The binder covers a largely helical surface of a bacterial type I restriction-modification DNA specificity domain-containing protein. Two helical stretches and a short neighbouring strand present a mixture of hydrophobic side chains, polar groups and exposed backbone. All structures and effects on binding described here are computed rather than measured, and may be mistaken.

The target sequence is: MHIVKGYSIPSGWIIGNLYEISNFTNGITCQKYPPNNDNADLRVIKIREMHAGTFSEDSEFVHSNVPSKIIIKDGDILFSWSASLEVMRWFGGKGALNQHIFKVDAKPPYTNEFVYHTLSNYIVKFVAMAEARKTTMGHITTDHIEQSTIVIPPAEIINKFTNNIIPIHKKIAKLQVENRHLIALRDELLPVLMNGQVSICD

The starting binder, a nanobody, is: QVQLQESGGGLVQAGGSLRLSCVASGRNSEILNAVWFRQAPGKERKFVAAINVDFTAYAESVKGRFTISRDNAKNTVHLQMNSLKPEDTAVYYCHSNLYYEGGSYWGKGTQVTVSS

A model of the two together, with the target as the first chain:
């Protein structure tokens, strides 16, 4: 154990911030990319979609020509930094990210598994910080991310953690995608079944 | 589906104590972080206490009276509430970002009523 910036941590570990392990990319203002009204359009992920874990009939569309950096796929890390301080892994299908949400990506040599773990634990400090201020409507800024203080293990430890977690996350991701498909099937079939359009043949 | 579940609410006289608990419904779900909030009728939801592996914080109105803790063996977060006052009357909600499930989860709340 040794002291770094007032923290007692194991030798070979360091103190850093969230920007040292990850990139935070804002989404876009939907109005800049009006939809083409065809099958190539992307659904928009807003705070409401984050809470639901999926899109709805009311979810907006944007043109598919949005910057590729804000196109979201299953497994991506989303961080809501205003109104509701939340972090999640998204499994709602391909979409475009709204301006009020960060996409979070690990910087090499770190991993998304490590970054998600770290951010999930750190976010309670952001919540407490927002409440202590009470003057800024309970959100954080990029300066708060720069001023964050986290303990960063050696790469060997991070790799062992990641290797143990990958099989678990892959299983969860598969189940969440399957659940999304089953919900979509239910929603397609219920009107047909209620109208008596499906019959059983012997 | 994973859900958070609060328990331990109820009616208590001023000066009394209650202990709230928060658990995740999944067998292998692990609660490593949590925030307690409370909401009185007609008022906005307010922060009470937060915990993660190396951090605790409290709202000024509850410091010295409430203690948040985590029981790793039972995978449970507790809020010990001592010296309760009528102004502590509210529905108390637990919130956590569950690591394996990859999302943000809320409980349905537990009512705490402190009579004078």
């Amino acid at each position: 154990m040794h002291i770094v910036k007032g923290y007692s941590i194991p030798s070979g570990w360091i103190i850093g911030n969230l920007y040292e392990i990850s990139n935070f990319t804002n989404g876009i203002t939907c109005q800049k990319y009006p939809p083409n009204n065809d099958n190539a359009d992307l659904r928009v992920i807003k705070i409401r979609e984050m809470h639901a874990g999926t899109f709805s009939e009311d979810s907006e569309f944007v043109h598919s020509n949005v910057p590729s950096k804000i196109i979201i796929k299953d497994g991506d890390i989303l961080f809501s930094w205003s109104a509701s301080l939340e972090v999640m892994r998204w499994f709602g299908g391909k979409g475009a990210l709204n301006q009020h949400i960060f996409k979070v990506d690990a910087k090499p040599p770190y991993t998304n598994e490590f970054v998600y773990h770290t951010l999930s634990n750190y976010i309670v400090k952001f919540v407490a910080m927002a409440e202590a201020r009470k003057t800024t409507m309970g959100h954080i800024t990029t300066d708060h991310i720069e001023q964050s203080t986290i303990v960063i293990p050696p790469a060997e430890i991070i790799n062992k953690f990641t290797n143990n977690i990958i099989p678990i996350h892959k299983k969860i991701a598969k189940l969440q995608v399957e659940n999304r498909h089953l919900i979509a099937l239910r929603d397609e079939l219920l009107p047909v079944l209620m109208n008596g359009q499906v019959s059983i043949c012997d | 589906q994973v859900q958070l579940q609060e328990s331990g609410g109820g009616l208590v006289q001023a000066g009394g104590s209650l202990r709230l608990s928060c658990v995740a419904s999944g067998r292998n779900s692990e609660i490593l972080n949590a925030v307690w909030f409370r909401q009185a009728p007609g008022k906005e939801r307010k922060f009470v206490a937060a915990i993660n592996v190396d951090f605790t914080a409290y709202a000024e109105s509850v410091k010295g009276r409430f203690t948040i803790s985590r029981d790793n063996a039972k995978n449970t977060v507790h809020l010990q509430m001592n010296s309760l006052k009528p102004e502590d009357t509210a529905v108390y909600y637990c919130h956590s970002n569950l690591y394996y499930e990859g999302g943000s989860y809320w409980g349905k709340g537990t009512q705490v009523t402190v009579s004078s």

Numbering is sequential along each chain and follows no antibody scheme. The binder's CDR1, CDR2 and framework residue F47 lie along the target helix from S120 to E131. CDR3 meets the same helix around Y116 and H117, the strand from E86 to R89, and the helical stretch from F161 to Q176. Each round modifies the running best, initially the starting design, and is compared with it.

Round 1 introduces F55R+Y99P. The binder's F55, in CDR2, rests against target V124, K125 and A128, while Y99, in CDR3, hydrogen-bonds to the backbone of target E113 and contacts Y116, H117, F161, I165 and H169. Predicted affinity falls sharply, and the variant cannot be placed reliably on the target. The loss of two aromatic side chains is a plausible cause, but this round cannot apportion it.

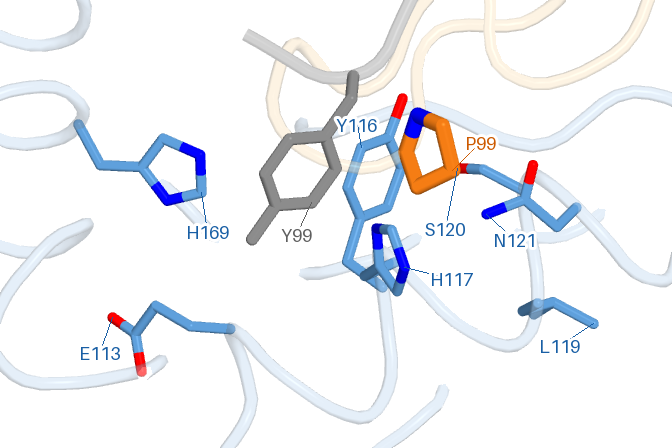
Y99P, laid onto the earlier pose near target E113, Y116, H117 and H169, with the old side chain gray, the new one orange and target residues blue. In every panel, a dashed line is a polar contact in that particular model; some don't hold up in repeat predictions, and the text doesn't count them.

Round 2 makes the CDR1 substitution V35A, shortening a side chain that touches target V124. Predicted binding is essentially unchanged, and valine stays. Alanine has no persistent contact, and binder F47 and G103 lose their links to target A128 and Y116 respectively, so these interactions appear to contribute little.

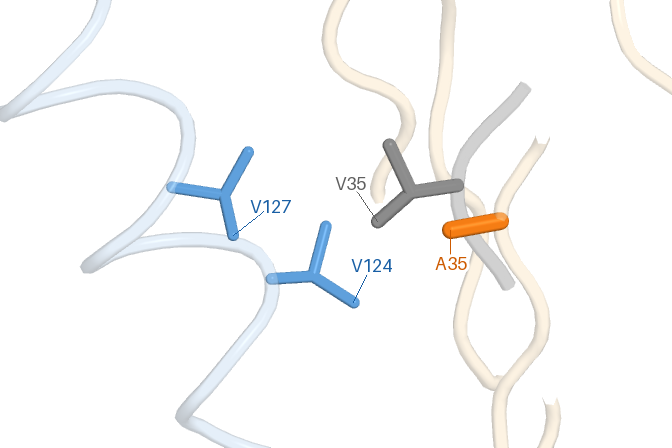
V35A beside target V124 and V127.

In round 3, Y100F removes the hydroxyl from a CDR3 ring lying against target I165 and I168. The variant underperforms in silico and is set aside. Phenylalanine keeps both contacts and adds target I172, so the contacts do not explain the decline. The hydroxyl may suit a partly exposed ring edge.

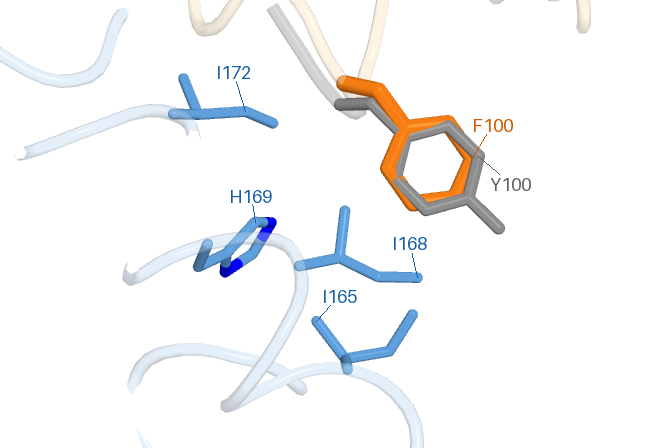
Y100F with target I165, I168, H169 and I172.

Round 4 tests A50Y in CDR2, where alanine only grazes target V124. The substitution is computed to be strongly unfavorable, and no dependable binding geometry emerges. There is probably too little room between this position and the target helix for an aromatic ring.

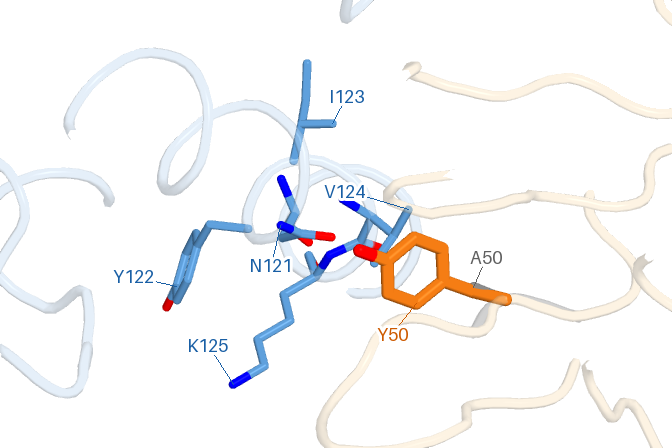
A50Y, laid onto the earlier pose beside target N121 to K125.

Round 5 turns to N97T in CDR3. The asparagine hydrogen-bonds to the backbone of target V87 and contacts V87 and S120. Predicted binding is greatly reduced, leaving the binder's placement uncertain. Threonine is also polar, but its shorter reach and its branch next to the backbone may fit poorly between the target's strand and helix.

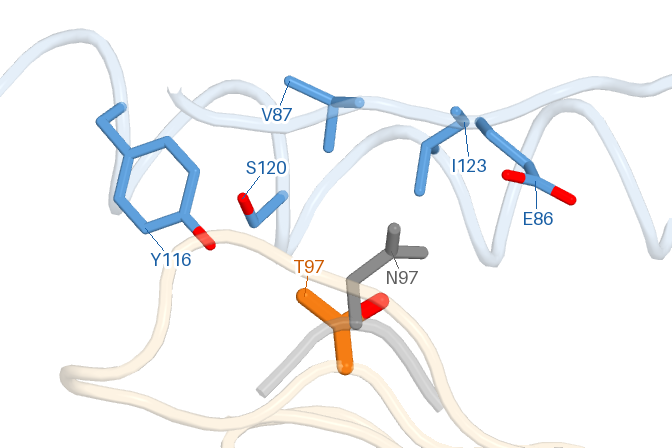
N97T near target E86, V87, S120 and I123.

Round 6 combines L32G+D54T. In CDR1, L32 lightly touches target H117 and N121, and in CDR2, D54 just reaches target K125. The pair comes out far behind in the prediction, without a well-defined complex. Such marginal contacts hardly account for this; glycine might loosen CDR1, or threonine might distort CDR2.

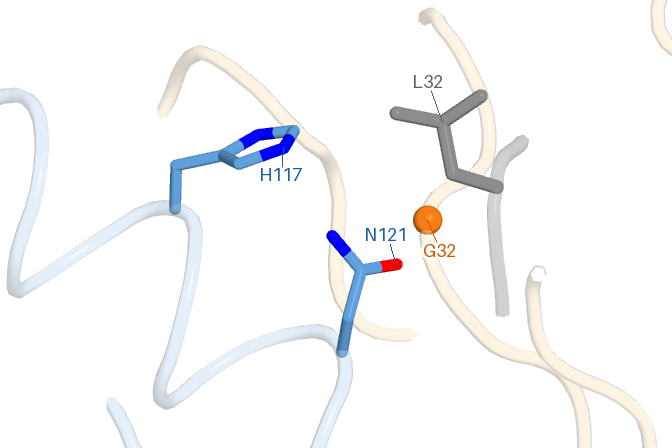
L32G, laid onto the earlier pose near target H117 and N121.

Round 7 applies E101Q to a CDR3 residue whose backbone hydrogen-bonds to target Q176. Predicted affinity rises markedly, and the variant replaces the starting design as the running best. Q101 lies against target I172, and its backbone now bonds to Y116. Elsewhere, binder V35, F55 and G103 lose their links to target V124, A128 and Y116 respectively. A neutral amide is probably less costly than a carboxylate to withdraw from water beside this hydrophobic patch.

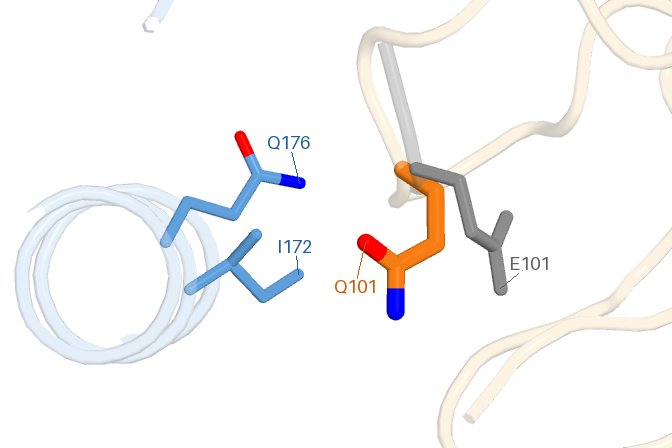
E101Q with target I172 and Q176.

Round 8 introduces F55R alone, replacing a ring that now contacts target V124 and K125. The variant underperforms badly in silico and has no trustworthy pose. Arginine removes the aromatic surface and would bring a positive charge near target K125. This substitution could therefore have been enough to cause the loss in round 1, leaving the effect of Y99P unknown.

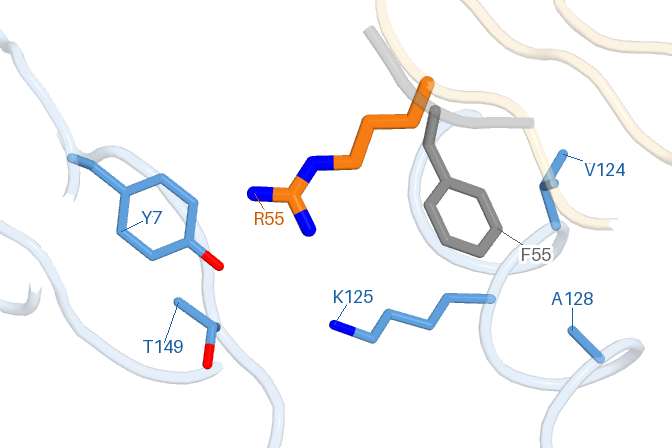
F55R near target V124, K125 and A128.

In round 9, F55V replaces the same ring over target V124 and K125 with a small aliphatic group. Predicted affinity falls steeply, and the binder again has no secure placement. Since valine is uncharged, repulsion cannot explain both results. The position more likely needs the reach and flat face of a ring.

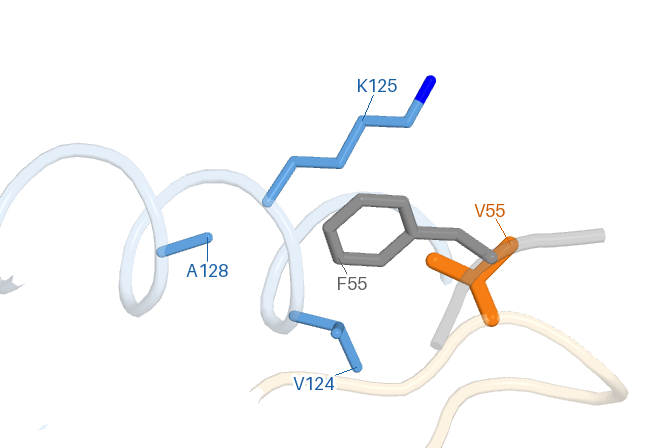
F55V with target V124, K125 and A128.

Round 10 tests A34I+G102Y. In CDR1, A34 brushes target V124, while in CDR3 the backbone of G102 hydrogen-bonds to target Y116 and to the backbone of R89. The combination is computed to be highly unfavorable and is dropped. I34 makes no lasting contact, whereas Y102 keeps the R89 bond, bonds to H169 and lies among target R89, F91, Y116, H169 and I172. Nearby, binder Y99 loses target I165, and Y100 loses a backbone bond to H169. Tyrosine may displace its loop, or isoleucine may strain the nanobody's core, but the two effects cannot be separated.

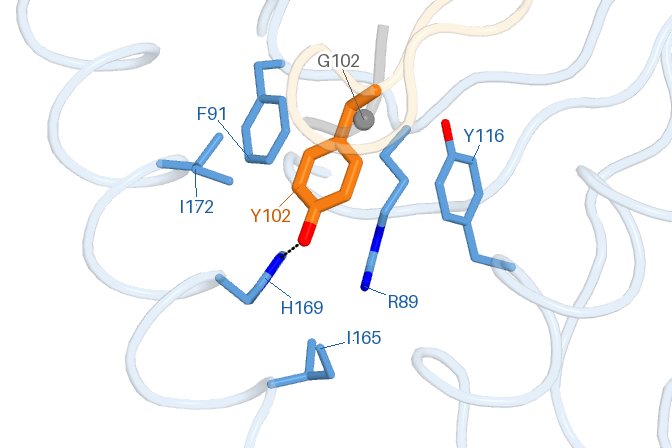
G102Y among target R89, F91, Y116, H169 and I172.

Round 11 exchanges aromatic residues through F55Y+Y99F. Beforehand, binder F55 contacts target V124 and K125, and Y99 contacts target H117, F161 and I165. Predicted binding is improved, and both substitutions are carried forward. Each ring keeps its partners, and the F99 backbone gains a hydrogen bond to H117. Phenylalanine may better suit the nonpolar F161 and I165, and tyrosine the more polar surroundings of K125, although neither can be credited alone.

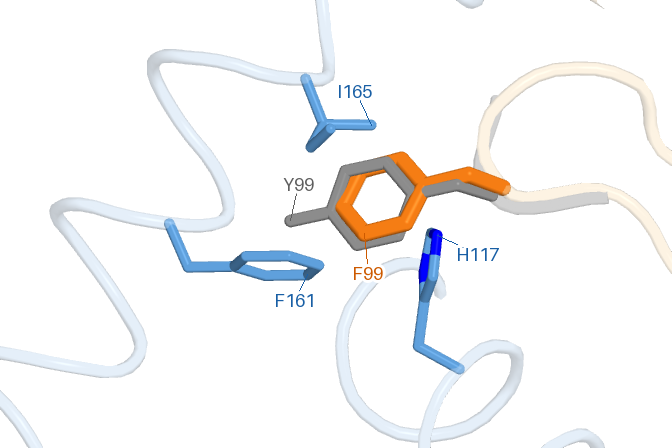
Y99F with target H117, F161 and I165.

Round 12 places L32P in CDR1, where leucine now sits against target H117 and S120. The variant comes out behind in the prediction. Proline only skims target N121, and binder N52 and V53 lose interactions with that residue, despite added contacts elsewhere. Lost leucine packing or a more constrained backbone could be responsible.

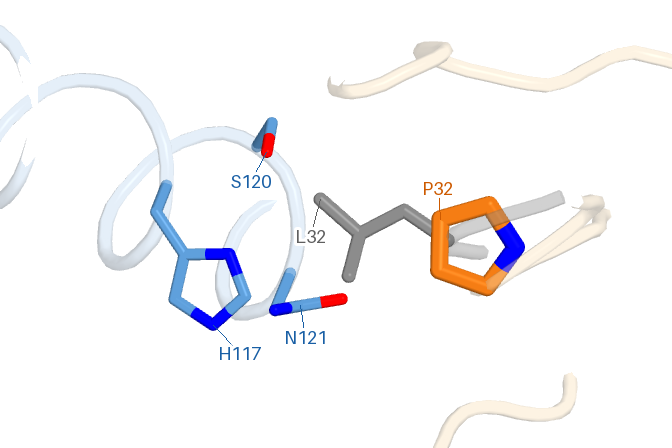
L32P beside target H117, S120 and N121.

Round 13 makes the substitution R27K at a CDR1 position with no regular target contact. Predicted affinity stays about level, and arginine is retained. Lysine is likewise out of contact, consistent with a charge-preserving exchange outside the interface.

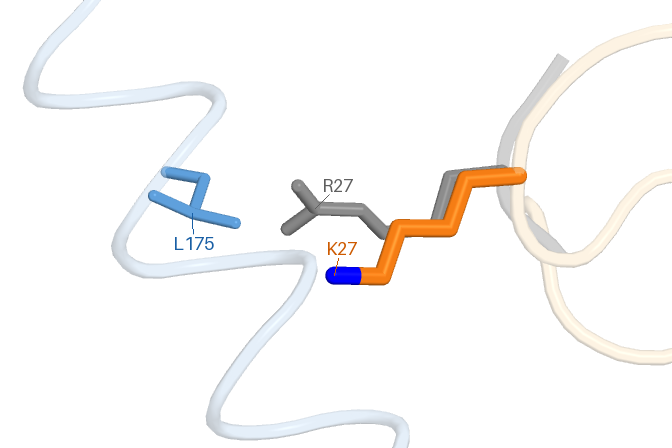
R27K shown with target L175.

Round 14 alters CDR3 with N97Y+Y100T. Binder N97 bonds to the backbone of target V87 and touches S120, while Y100 lies on target I165 and I168 and bonds through its backbone to H169. Predicted binding is reduced, and neither is kept. Y97 contacts target V87, S120 and I123, but T100 retains only glancing contacts, and several CDR1 interactions rearrange. Uncovering the target's I165 and I168 is a plausible cost, though the pair does not isolate it.

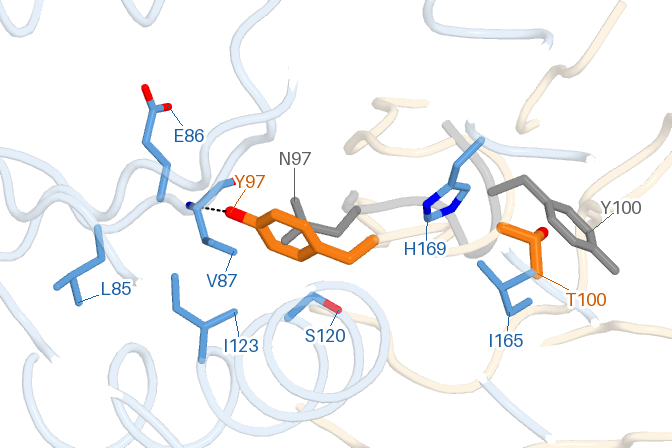
N97Y+Y100T with target V87, S120, I123, I165 and H169.

In round 15, G102L adds a side chain to a residue that pairs backbone to backbone with target R89. The variant outperforms the running best in silico and takes its place. Leucine preserves that pairing, bonds through its backbone to target Y116, and nestles among R89, F91, H169, I172 and A173. Filling this largely nonpolar recess apparently outweighs the loss of binder N97's bond to V87 and F99's contact with I165. The result in round 10 therefore does not reflect a need for glycine.

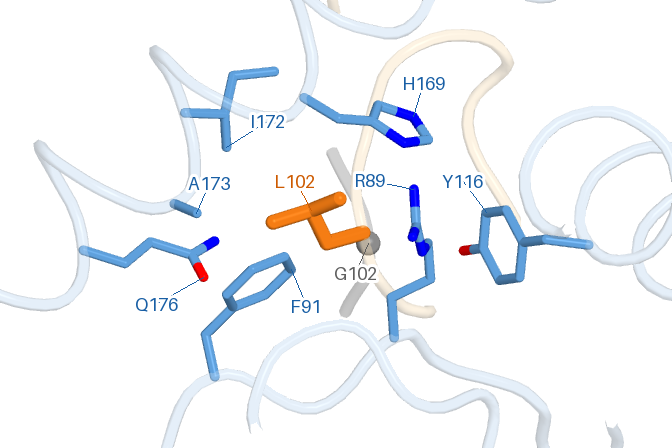
G102L among target R89, F91, H169, I172 and A173.

Round 16 tests N97Y by itself, with the asparagine now touching only target S120. The substitution is computed to be roughly neutral and is not adopted. Tyrosine bonds to the backbone of target V87 and contacts V87, S120 and I123, gains perhaps offset by contacts lost at binder A50, N52 and H95. This points toward Y100T as the liability in round 14, although the background differs.

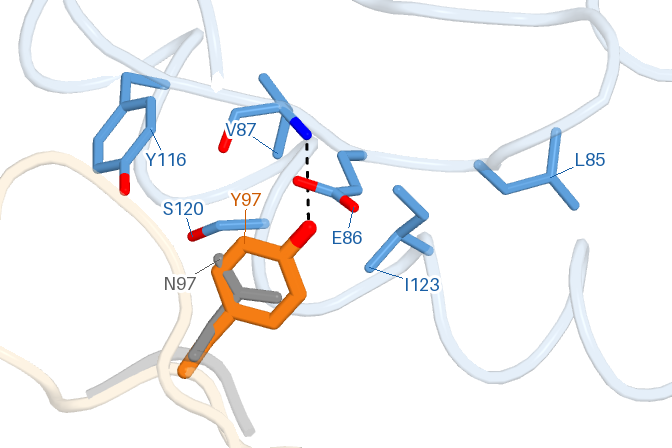
N97Y near target E86, V87, S120 and I123.

Round 17 introduces Y105A, truncating a CDR3 tyrosine that scarcely reaches target Q176. Predicted affinity falls by a wide margin. Alanine has no stable target contact, but so small a change at the interface does not explain the result. The ring may instead support the conformation of CDR3 from within the binder.

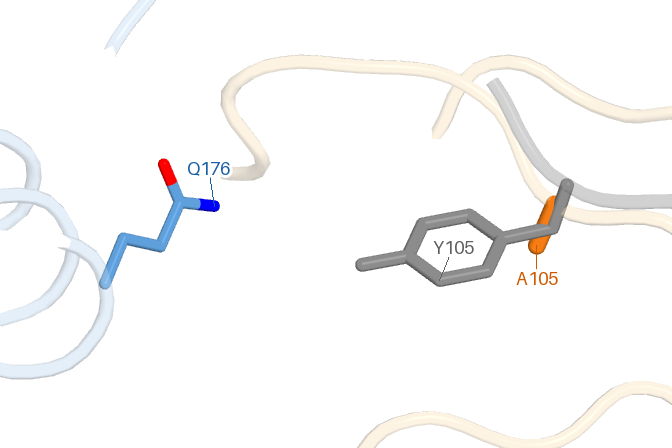
Y105A near target Q176.

Round 18 combines F99I+L102M. Binder F99 contacts target H117 and F161, and L102 occupies the recess beside target F91 and I172. The variant comes out about even in the prediction, so the running best stands. Methionine reproduces leucine's contacts, while I99 only brushes H117 and binder Q101 loses its bond to Y116. Both positions seem to accept other hydrophobic residues, unless opposing effects cancel.

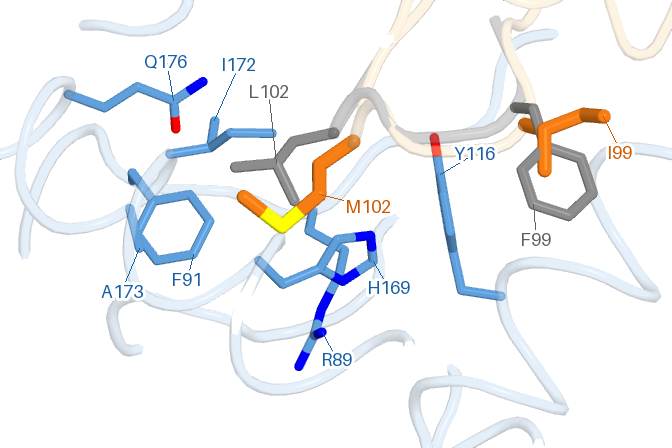
F99I+L102M with target R89, F91, Y116, H169 and I172.

The best design overall carries F55Y+Y99F+E101Q+G102L. It comes out far ahead of the starting design in the prediction, with a confidently modelled interface.

Its sequence is: QVQLQESGGGLVQAGGSLRLSCVASGRNSEILNAVWFRQAPGKERKFVAAINVDYTAYAESVKGRFTISRDNAKNTVHLQMNSLKPEDTAVYYCHSNLFYQLGSYWGKGTQVTVSS

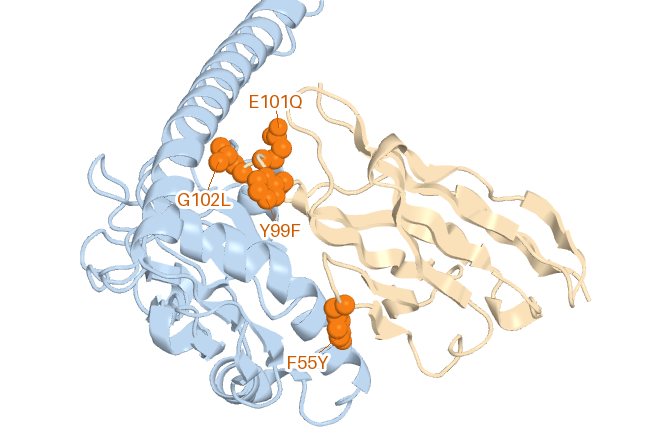
The final complex, with the target pale blue, the binder pale orange and the side chains that differ from the start as orange spheres.

On this target, the predictions favor a CDR3 that presents uncharged, mostly hydrophobic side chains while its backbone hydrogen-bonds to target R89, Y116 and H169. The clearest preferences are glutamine over glutamate at binder position 101 and leucine at 102, filling the recess by target F91 and I172, with methionine a possible alternative. Position 100 does best with tyrosine over target I165 and I168. Position 99 appears to accept different hydrophobic residues near target H117, and position 97 takes asparagine or tyrosine. Around target V124 and K125, the predictions favor an aromatic ring at binder position 55 and a small residue at 50; binder N33, F47 and N52 also contact this helix but remain untested.

The same predictions argue against arginine or valine at 55, tyrosine at 50, threonine at 97, phenylalanine and probably threonine at 100, and proline at 32, as well as the pairs L32G+D54T and A34I+G102Y. They also favor keeping binder Y105, even though it hardly meets the target.